A phenylalanine on one strand of the target, 8-oxo-dGTP diphosphatase, offers a hydrophobic foothold in a site otherwise rich in charged side chains. The binder is a 119-residue nanobody, numbered sequentially rather than by an antibody scheme. All structures and changes in binding described here come from computation, not from experiment.

Target sequence: MSDTPRKILLVAACALIDTDGRILLAQRPEGKSLAGLWEFPGGKVEPGETPEETLVRELEEELGIQTKIPCLAPLTFASHSYETFHLLMPLYICRRFEGIPTGREGQAIKWVRSNALRDYPMPPADEPLIPILQDLL

Starting nanobody: QVQLVESGGGLVQAGGSLRLSCTASGRIFGLVGMAWFRQAPGKEREFLATVSWDLNTTYYMDSVKGRFTISRDKGKNTVYLQMDSLKPEDTAVYYCTAELVGGSGLLYWGQGTQVTVSS

Backbone model:
């Protein structure tokens, strides 16, 4: 009998919110699983990083924007089981950043009103975050 | 380290079929998808198709849609590419890739397998 517990994998994600209350989504590019689905920017928390430090790094790498840790407010988290691991994904909101977001890794990006978020198909792990963001905004 | 081993390439006449396989092993913790790319001589690497690991959701580029079929066997950590109605333009080195969750766009690449389609 092998009943190995799934390991937890920590990924930090960010809902960037503009002055009009729109939320930035990034489209998964060709070559990735679930290509064409939309997600919140972010990435895997590396050894020695906090989730906030991960987001400062990833937002610059993926989108070319700069922000600071105090500008990242924790909102909620996604908790989703895959076959061999469990994803734990804290979602932060960020209203203050420098620069104009650009898909620096080839991804399409789009500013989306909260009431239109359901028009953008998302991975199952991200879908439960939509009503929480809609209640906030 | 993730190891990807492709097999099934070879020489085939136009109109023929081949089935490629790729098995993932090693440190595959966080595997969420596998995909196929190809690179013809003198051309840039081209994405062909991907399959999500848990949902079995597939996506194809228009150039191969209807001729190529991607599939997976979760028990063997293996992805397949069934290639039908092959054309000389399909001649290329075919690469398998694996995606681990949260990898900032990182894909792991196999060494490739040669497919040659003669007229």
């Amino acid at each position: 009998m092998s009943d190995t517990p799934r390991k937890i994998l920590l990924v930090a994600a960010c809902a960037l919110i503009d002055t009009d209350g729109r939320i930035l989504l990034a489209q998964r590019p060709e070559g990735k699983s679930l290509a064409g689905l939309w997600e919140f920017p972010g990435g895997k928390v590396e050894p020695g990083e906090t989730p906030e430090e991960t987001l400062v790094r990833e937002l610059e790498e993926e989108l070319g924007i700069q922000t600071k840790i105090p500008c990242l407010a924790p909102l909620t988290f996604a908790s989703h089981s895959y076959e061999t691991f469990h994803l734990l994904m804290p979602l932060y909101i960020c209203r203050r950043f420098e620069g104009i977001p650009t898909g620096r890794e080839g991804q399409a990006i789009k500013w989306v009103r909260s009431n239109a978020l359901r028009d953008y198909p998302m991975p199952p792990a991200d879908e439960p975050l939509i009503p929480i963001l809609q209640d906030l905004l | 380290q993730v190891q990807l081993v492709e097999s099934g390439g070879g020489l085939v006449q136009a109109g023929g079929s081949l089935r490629l396989s790729c098995t993932a092993s090693g440190r595959i913790f966080g595997l969420v998808g596998m995909a196929w790319f190809r690179q013809a001589p003198g051309k840039e690497r081209e994405f062909l198709a991907t399959v999500s690991w848990d949902l079995n959701t597939t996506y194809y580029m228009d150039s191969v849609k209807g001729r190529f079929t991607i599939s997976r066997d979760k028990g063997k950590n293996t992805v397949y590419l069934q290639m039908d109605s092959l054309k000389p333009e399909d001649t290329a080195v075919y690469y398998c890739t694996a995606e681990l969750v949260g990898g900032s766009g990182l894909l792991y690449w196999g060494q490739g397998t040669q497919v040659t389609v003669s007229s």

That foothold is Phe85, against which the binder's Phe29, Val32 and Val101 rest. The binder's Glu99 pairs with target Arg28 and Lys32. Each step alters the baseline, the best design so far.

## Step 1: CDR1 and CDR2

Upon F29W/G30Y/D54R, the complex is predicted to form much less readily. In the baseline, binder Phe29 lies against target Lys7, Leu9 and Phe85, Gly30 grazes the same patch, and Asp54 meets target Tyr82 and Glu83. The larger side chains may crowd these surfaces, but the variant has no reliable pose to show it.

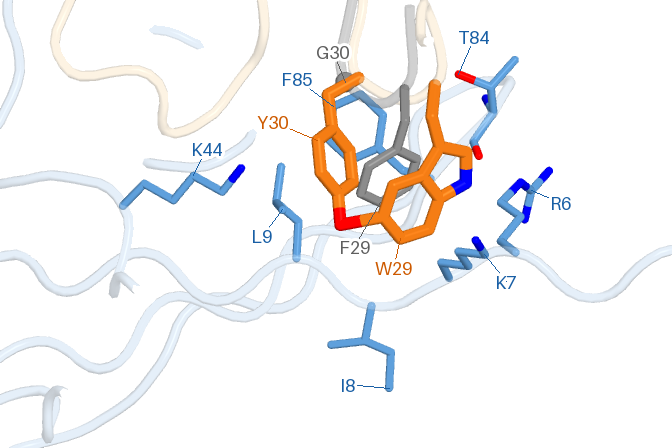
F29W/G30Y overlaid on the earlier pose near target Lys7, Leu9 and Phe85, with old side chains gray, new ones orange and target residues blue. Dashes in these pictures mark polar contacts in a single prediction; a bond that most other predictions lack is treated as absent in the text.

## Step 2: CDR3

For E99I/S104K, the predicted effect is strongly unfavorable. Isoleucine cannot replace binder Glu99's salt bridges to target Arg28 and Lys32, and lysine displaces the Ser104 that hydrogen-bonds to target Glu58. Either loss could matter, and no dependable pose emerges.

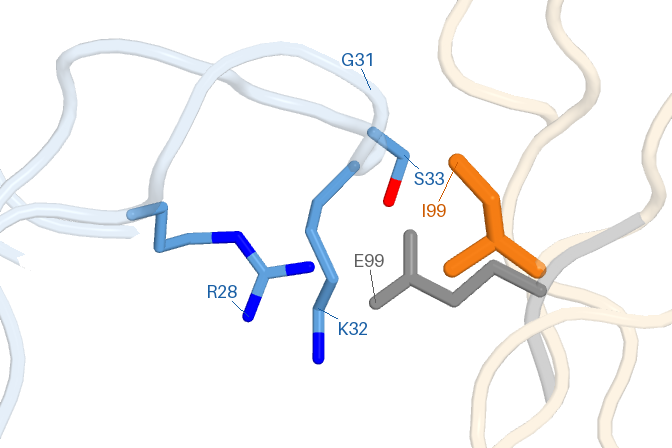
E99I overlaid on the earlier pose beside target Arg28, Lys32 and Ser33.

## Step 3: CDR2

Once D54H/L55W is introduced, the nanobody becomes a weaker predicted binder. Histidine removes a negative charge near target Glu83, while tryptophan replaces a leucine nestled against target Leu34 and Pro124. The bulk may be a problem, though the new placement is uncertain.

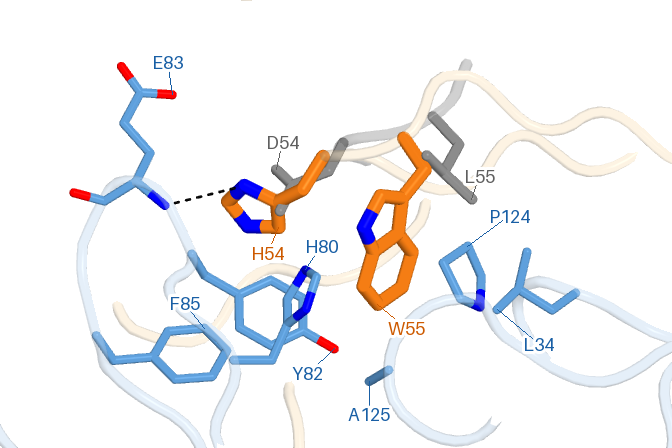
D54H/L55W near target Leu34, Tyr82, Glu83 and Pro124.

## Step 4: CDR1 and CDR2

With G30K/L55I, the modelled complex forms far less readily. Lysine at binder position 30 would approach target Lys7 and Lys44, suggesting repulsion, and isoleucine reshapes the contact with target Leu34. With no trustworthy pose, the cause stays open.

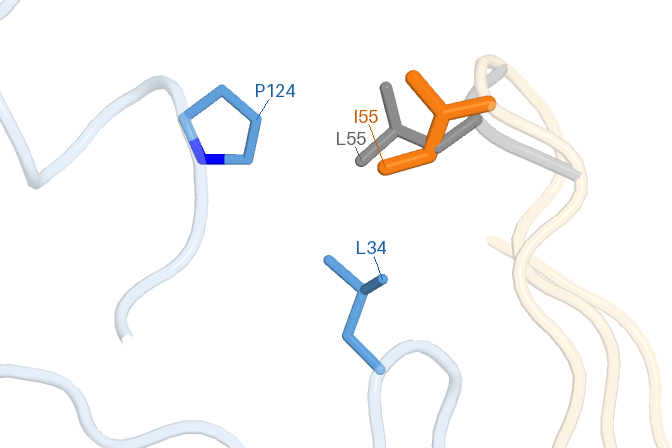
L55I overlaid on the earlier pose beside target Leu34 and Pro124.

## Step 5: CDR1 and CDR3

G30E/G103R has a favorable predicted effect. Two glycines with little or no contact become working side chains: binder Glu30 leans on target Leu9 and forms a salt bridge with Lys44, while binder Arg103 lies over target Gly42 and Gly43. These gains apparently outweigh binder Phe29 leaving Phe85 and Val32 leaving Tyr82. Both changes enter the baseline.

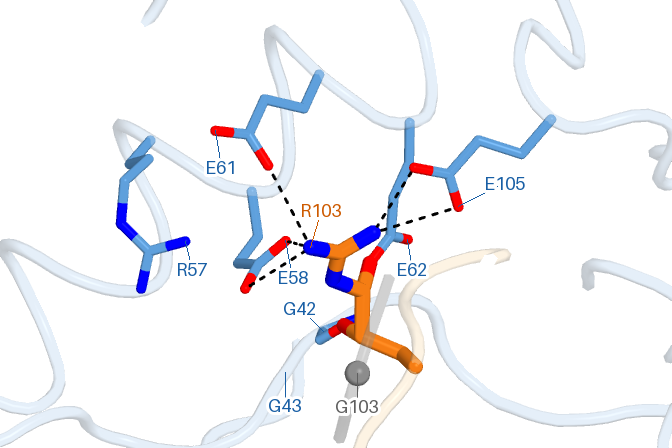
G103R near target Gly42 and Gly43, with the old binder overlaid on the new pose.

## Step 6: CDR2 and CDR3

Introducing D54L/E99D/G105S makes the nanobody a tighter predicted binder. Leu54 swaps an acid close to target Glu83 for a hydrophobic fit against target Leu34, Tyr82 and Phe85. The shorter binder Asp99 keeps the salt bridges to Arg28 and Lys32. Binder Ser105, where glycine made only glancing contact, meets target Pro29 and hydrogen-bonds through its backbone to Glu105. All three are carried forward, their shares of the gain unknown.

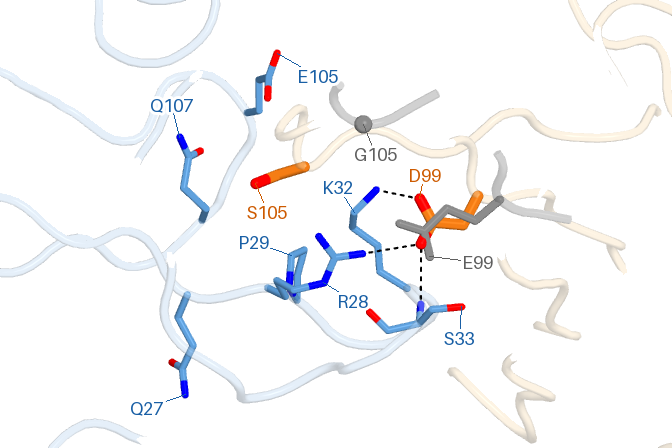
E99D/G105S among target Arg28, Pro29, Lys32, Ser33 and Glu105.

## Step 7: CDR2 and CDR3

Upon S52D/L106Y, the complex is expected to form less readily. Binder Asp52 still touches target Ser33 but lacks the serine's hydrogen bond to it, and Val32's backbone bond to Ser33 also goes. Binder Tyr106 keeps leucine's backbone bond to target Lys32 but not its contact with Glu105. Either change could be responsible.

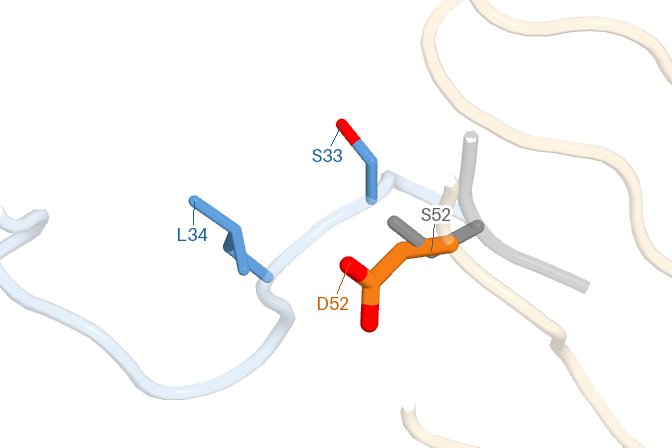
S52D beside target Ser33 and Leu34.

## Step 8: CDR2 and CDR3

L54Y/L106N is computed to be highly unfavorable. Binder Tyr54 hydrogen-bonds to target Thr84 but gives up Leu34 and Phe85, and binder Asn106 only brushes target Lys32, losing Glu105. Polar groups seem a poor exchange for the two leucines' fit.

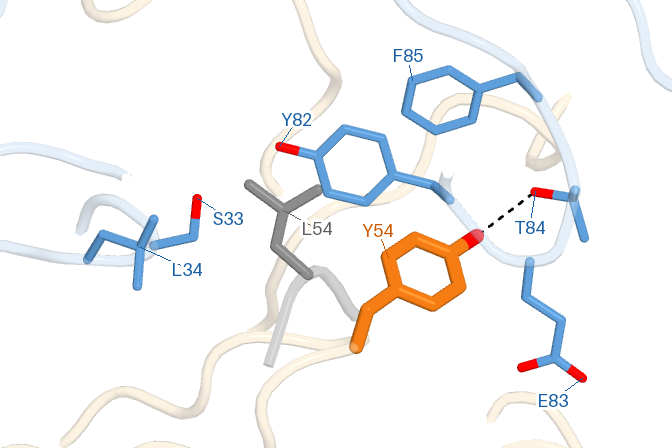
L54Y near target Leu34, Tyr82, Thr84 and Phe85.

## Step 9: CDR1

With I28D/V32I in place, the nanobody is predicted to bind more tightly. Binder position 28 goes from no stable contact to a slight approach to target Lys44, and Ile32 keeps valine's contacts with target Ser33 and Phe85. Charge complementarity or a fuller fit may help, but the contacts do not clearly explain the gain. Both changes join the baseline.

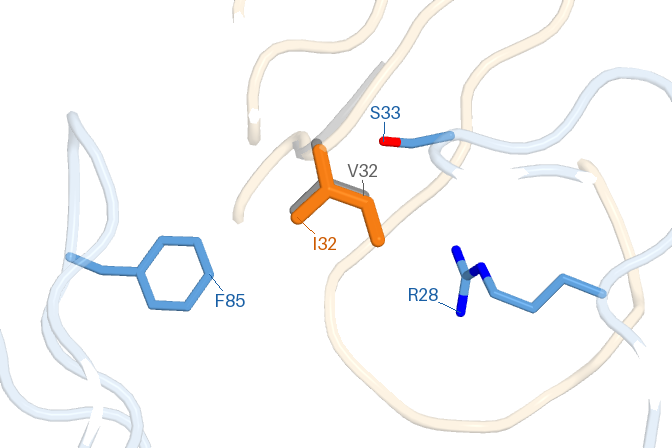
V32I next to target Arg28, Ser33 and Phe85.

## Step 10: CDR2 and CDR3

After L54I/R103P/S105K, the predicted complex forms much less readily. In the current baseline, binder Arg103 makes salt bridges with target Glu39 and Asp126 and hydrogen-bonds to the Phe40 backbone. Proline loses all this and touches only target Glu46. Binder Lys105 picks up Glu39 but leaves Pro29, while Ile54 keeps leucine's partners, so the CDR3 changes are the likelier cause.

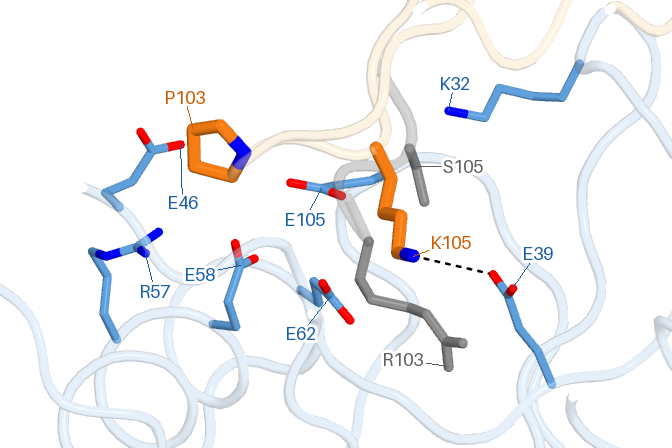
R103P/S105K near target Glu39, Glu46 and Glu105, with the old binder overlaid on the new pose.

## Step 11: CDR3

The modelled effect of G102D/R103F is strongly unfavorable. Binder Asp102 firms up glycine's faint contact with target Lys44, but Phe103 reaches only target Val11. An aromatic ring cannot pair with the acids that arginine engages, which probably contributes.

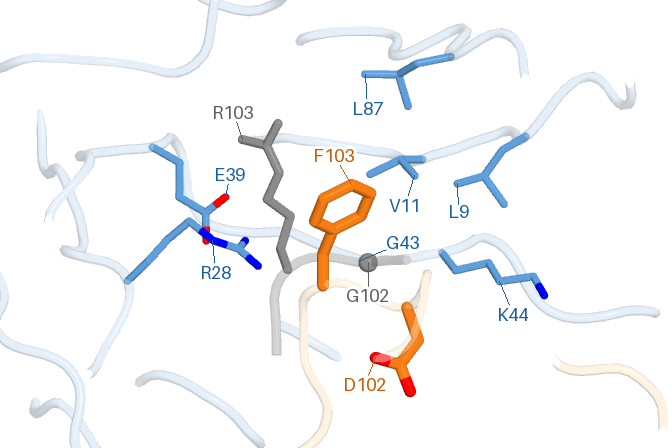
G102D/R103F near target Val11, Glu39 and Lys44.

## Step 12: CDR1 and CDR2

Once E30D/S52D is introduced, the nanobody becomes a tighter binder in the model. Binder Glu30, by now touching only target Leu9, gives way to an aspartate that also forms salt bridges with Lys7 and Lys44. Binder Asp52 keeps the hydrogen bond to target Ser33 and adds one to the Leu34 backbone. S52D was also part of the weaker step 7 variant, so its value may depend on its surroundings. Both changes are kept.

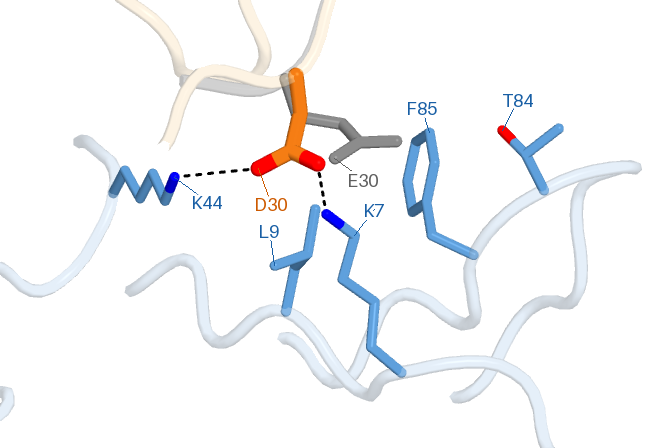
E30D among target Lys7, Leu9 and Lys44.

## Step 13: CDR3

Upon R103K/S104Q/L106Y, the complex is predicted to form far less readily. Binder Lys103 and Gln104 hold no lasting contact, so arginine's network and serine's bonds to target Lys32 and Glu105 vanish. Binder Tyr106 shifts to the target Gly31 backbone. Positive charge alone may not suffice at position 103, although the other two changes cloud that inference.

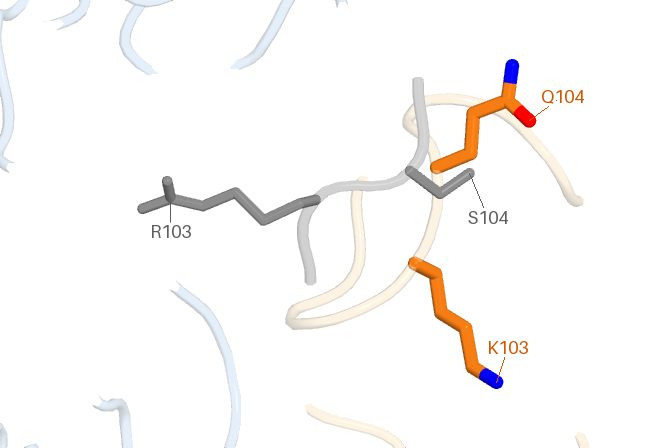
R103K/S104Q with the old binder overlaid on the new pose and no target residue close enough to draw.

## Step 14: CDR2 and CDR3

L54D/R103Y comes out as very unfavorable in the prediction, with no credible pose. It removes both binder Leu54's fit against target Leu34, Tyr82 and Phe85 and binder Arg103's salt bridges, and either could explain the drop.

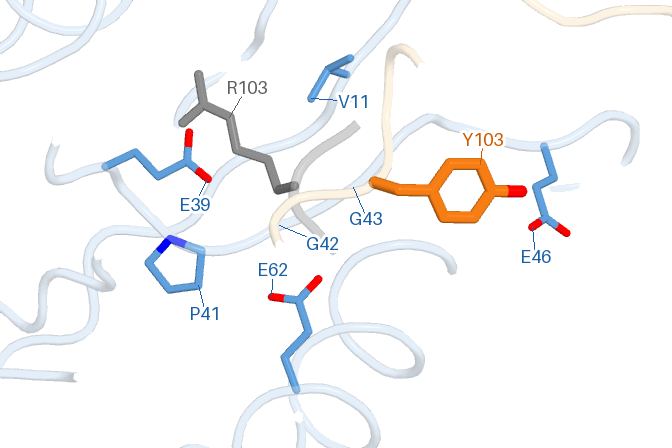
R103Y overlaid on the earlier pose near target Glu39, Gly42 and Gly43.

## Step 15: All three CDRs

With G33S/L54K/L106I, the nanobody is expected to bind much more weakly. Serine adds bulk where binder Gly33 skims target Ser33, lysine brings charge to Leu54's hydrophobic patch, and isoleucine reshapes the side chain lying on target Glu105. The pose is too uncertain to separate these effects.

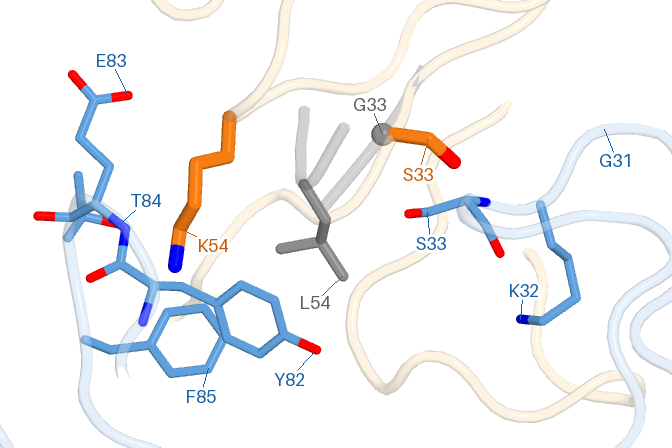
G33S/L54K overlaid on the earlier pose near target Ser33, Tyr82 and Phe85.

## Step 16: CDR2

After D52S/L54D, which restores two starting residues, the modelled complex forms much less readily. Binder Ser52 holds none of aspartate's contacts with target Ser33 and Leu34. Binder Asp54 turns to target Glu83, leaving the hydrophobic patch, and Leu55 slips off Leu34. CDR2 appears to lose much of its grip.

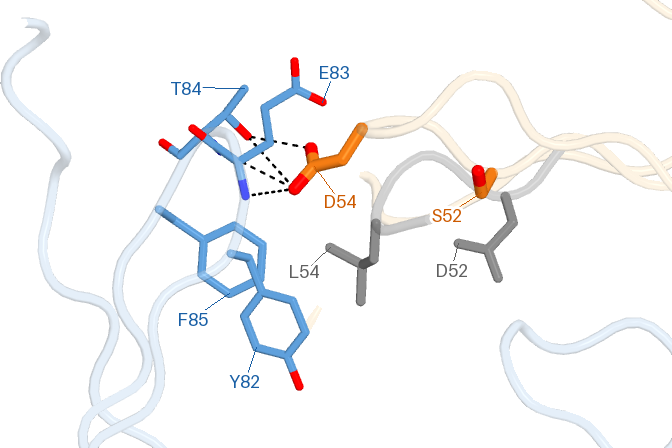
D52S/L54D near target Tyr82, Glu83 and Phe85, with the old binder overlaid on the new pose.

## The resulting design

The best design is that of step 12, I28D/G30D/V32I/S52D/D54L/E99D/G103R/G105S relative to the start. It is predicted to bind far better than the starting nanobody, with a confidently modelled interface.

Final sequence: QVQLVESGGGLVQAGGSLRLSCTASGRDFDLIGMAWFRQAPGKEREFLATVDWLLNTTYYMDSVKGRFTISRDKGKNTVYLQMDSLKPEDTAVYYCTADLVGRSSLLYWGQGTQVTVSS

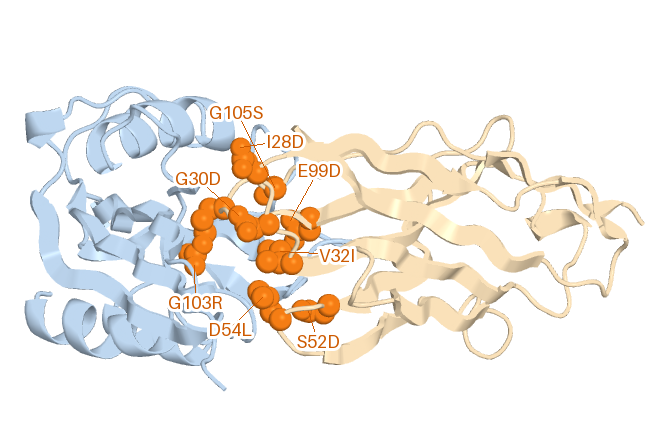
The final complex, with the target pale blue, the binder pale orange and side chains that differ from the start as orange spheres.

## What the target wants

The predictions favor acids at binder position 30, facing target Lys7 and Lys44, and at 99, facing target Arg28 and Lys32. They favor arginine at 103, reaching across target Gly42 and Gly43 to Glu39 and Asp126. Around target Phe85 they favor aliphatic side chains: Ile32, Val101 and Leu54, which shares target Leu34 with Leu55. Small polar residues at binder 52, 104 and 105 supply hydrogen bonds to target Ser33, Lys32 and Glu105, supported by binder Leu106.

Every step made several changes, so these preferences are inferences. The predictions argue against replacing Arg103, even with lysine, against removing the acid at 99, and against disturbing Leu55 or Leu106. They also discourage charged or aromatic residues at 54 and bulky or basic ones at 30.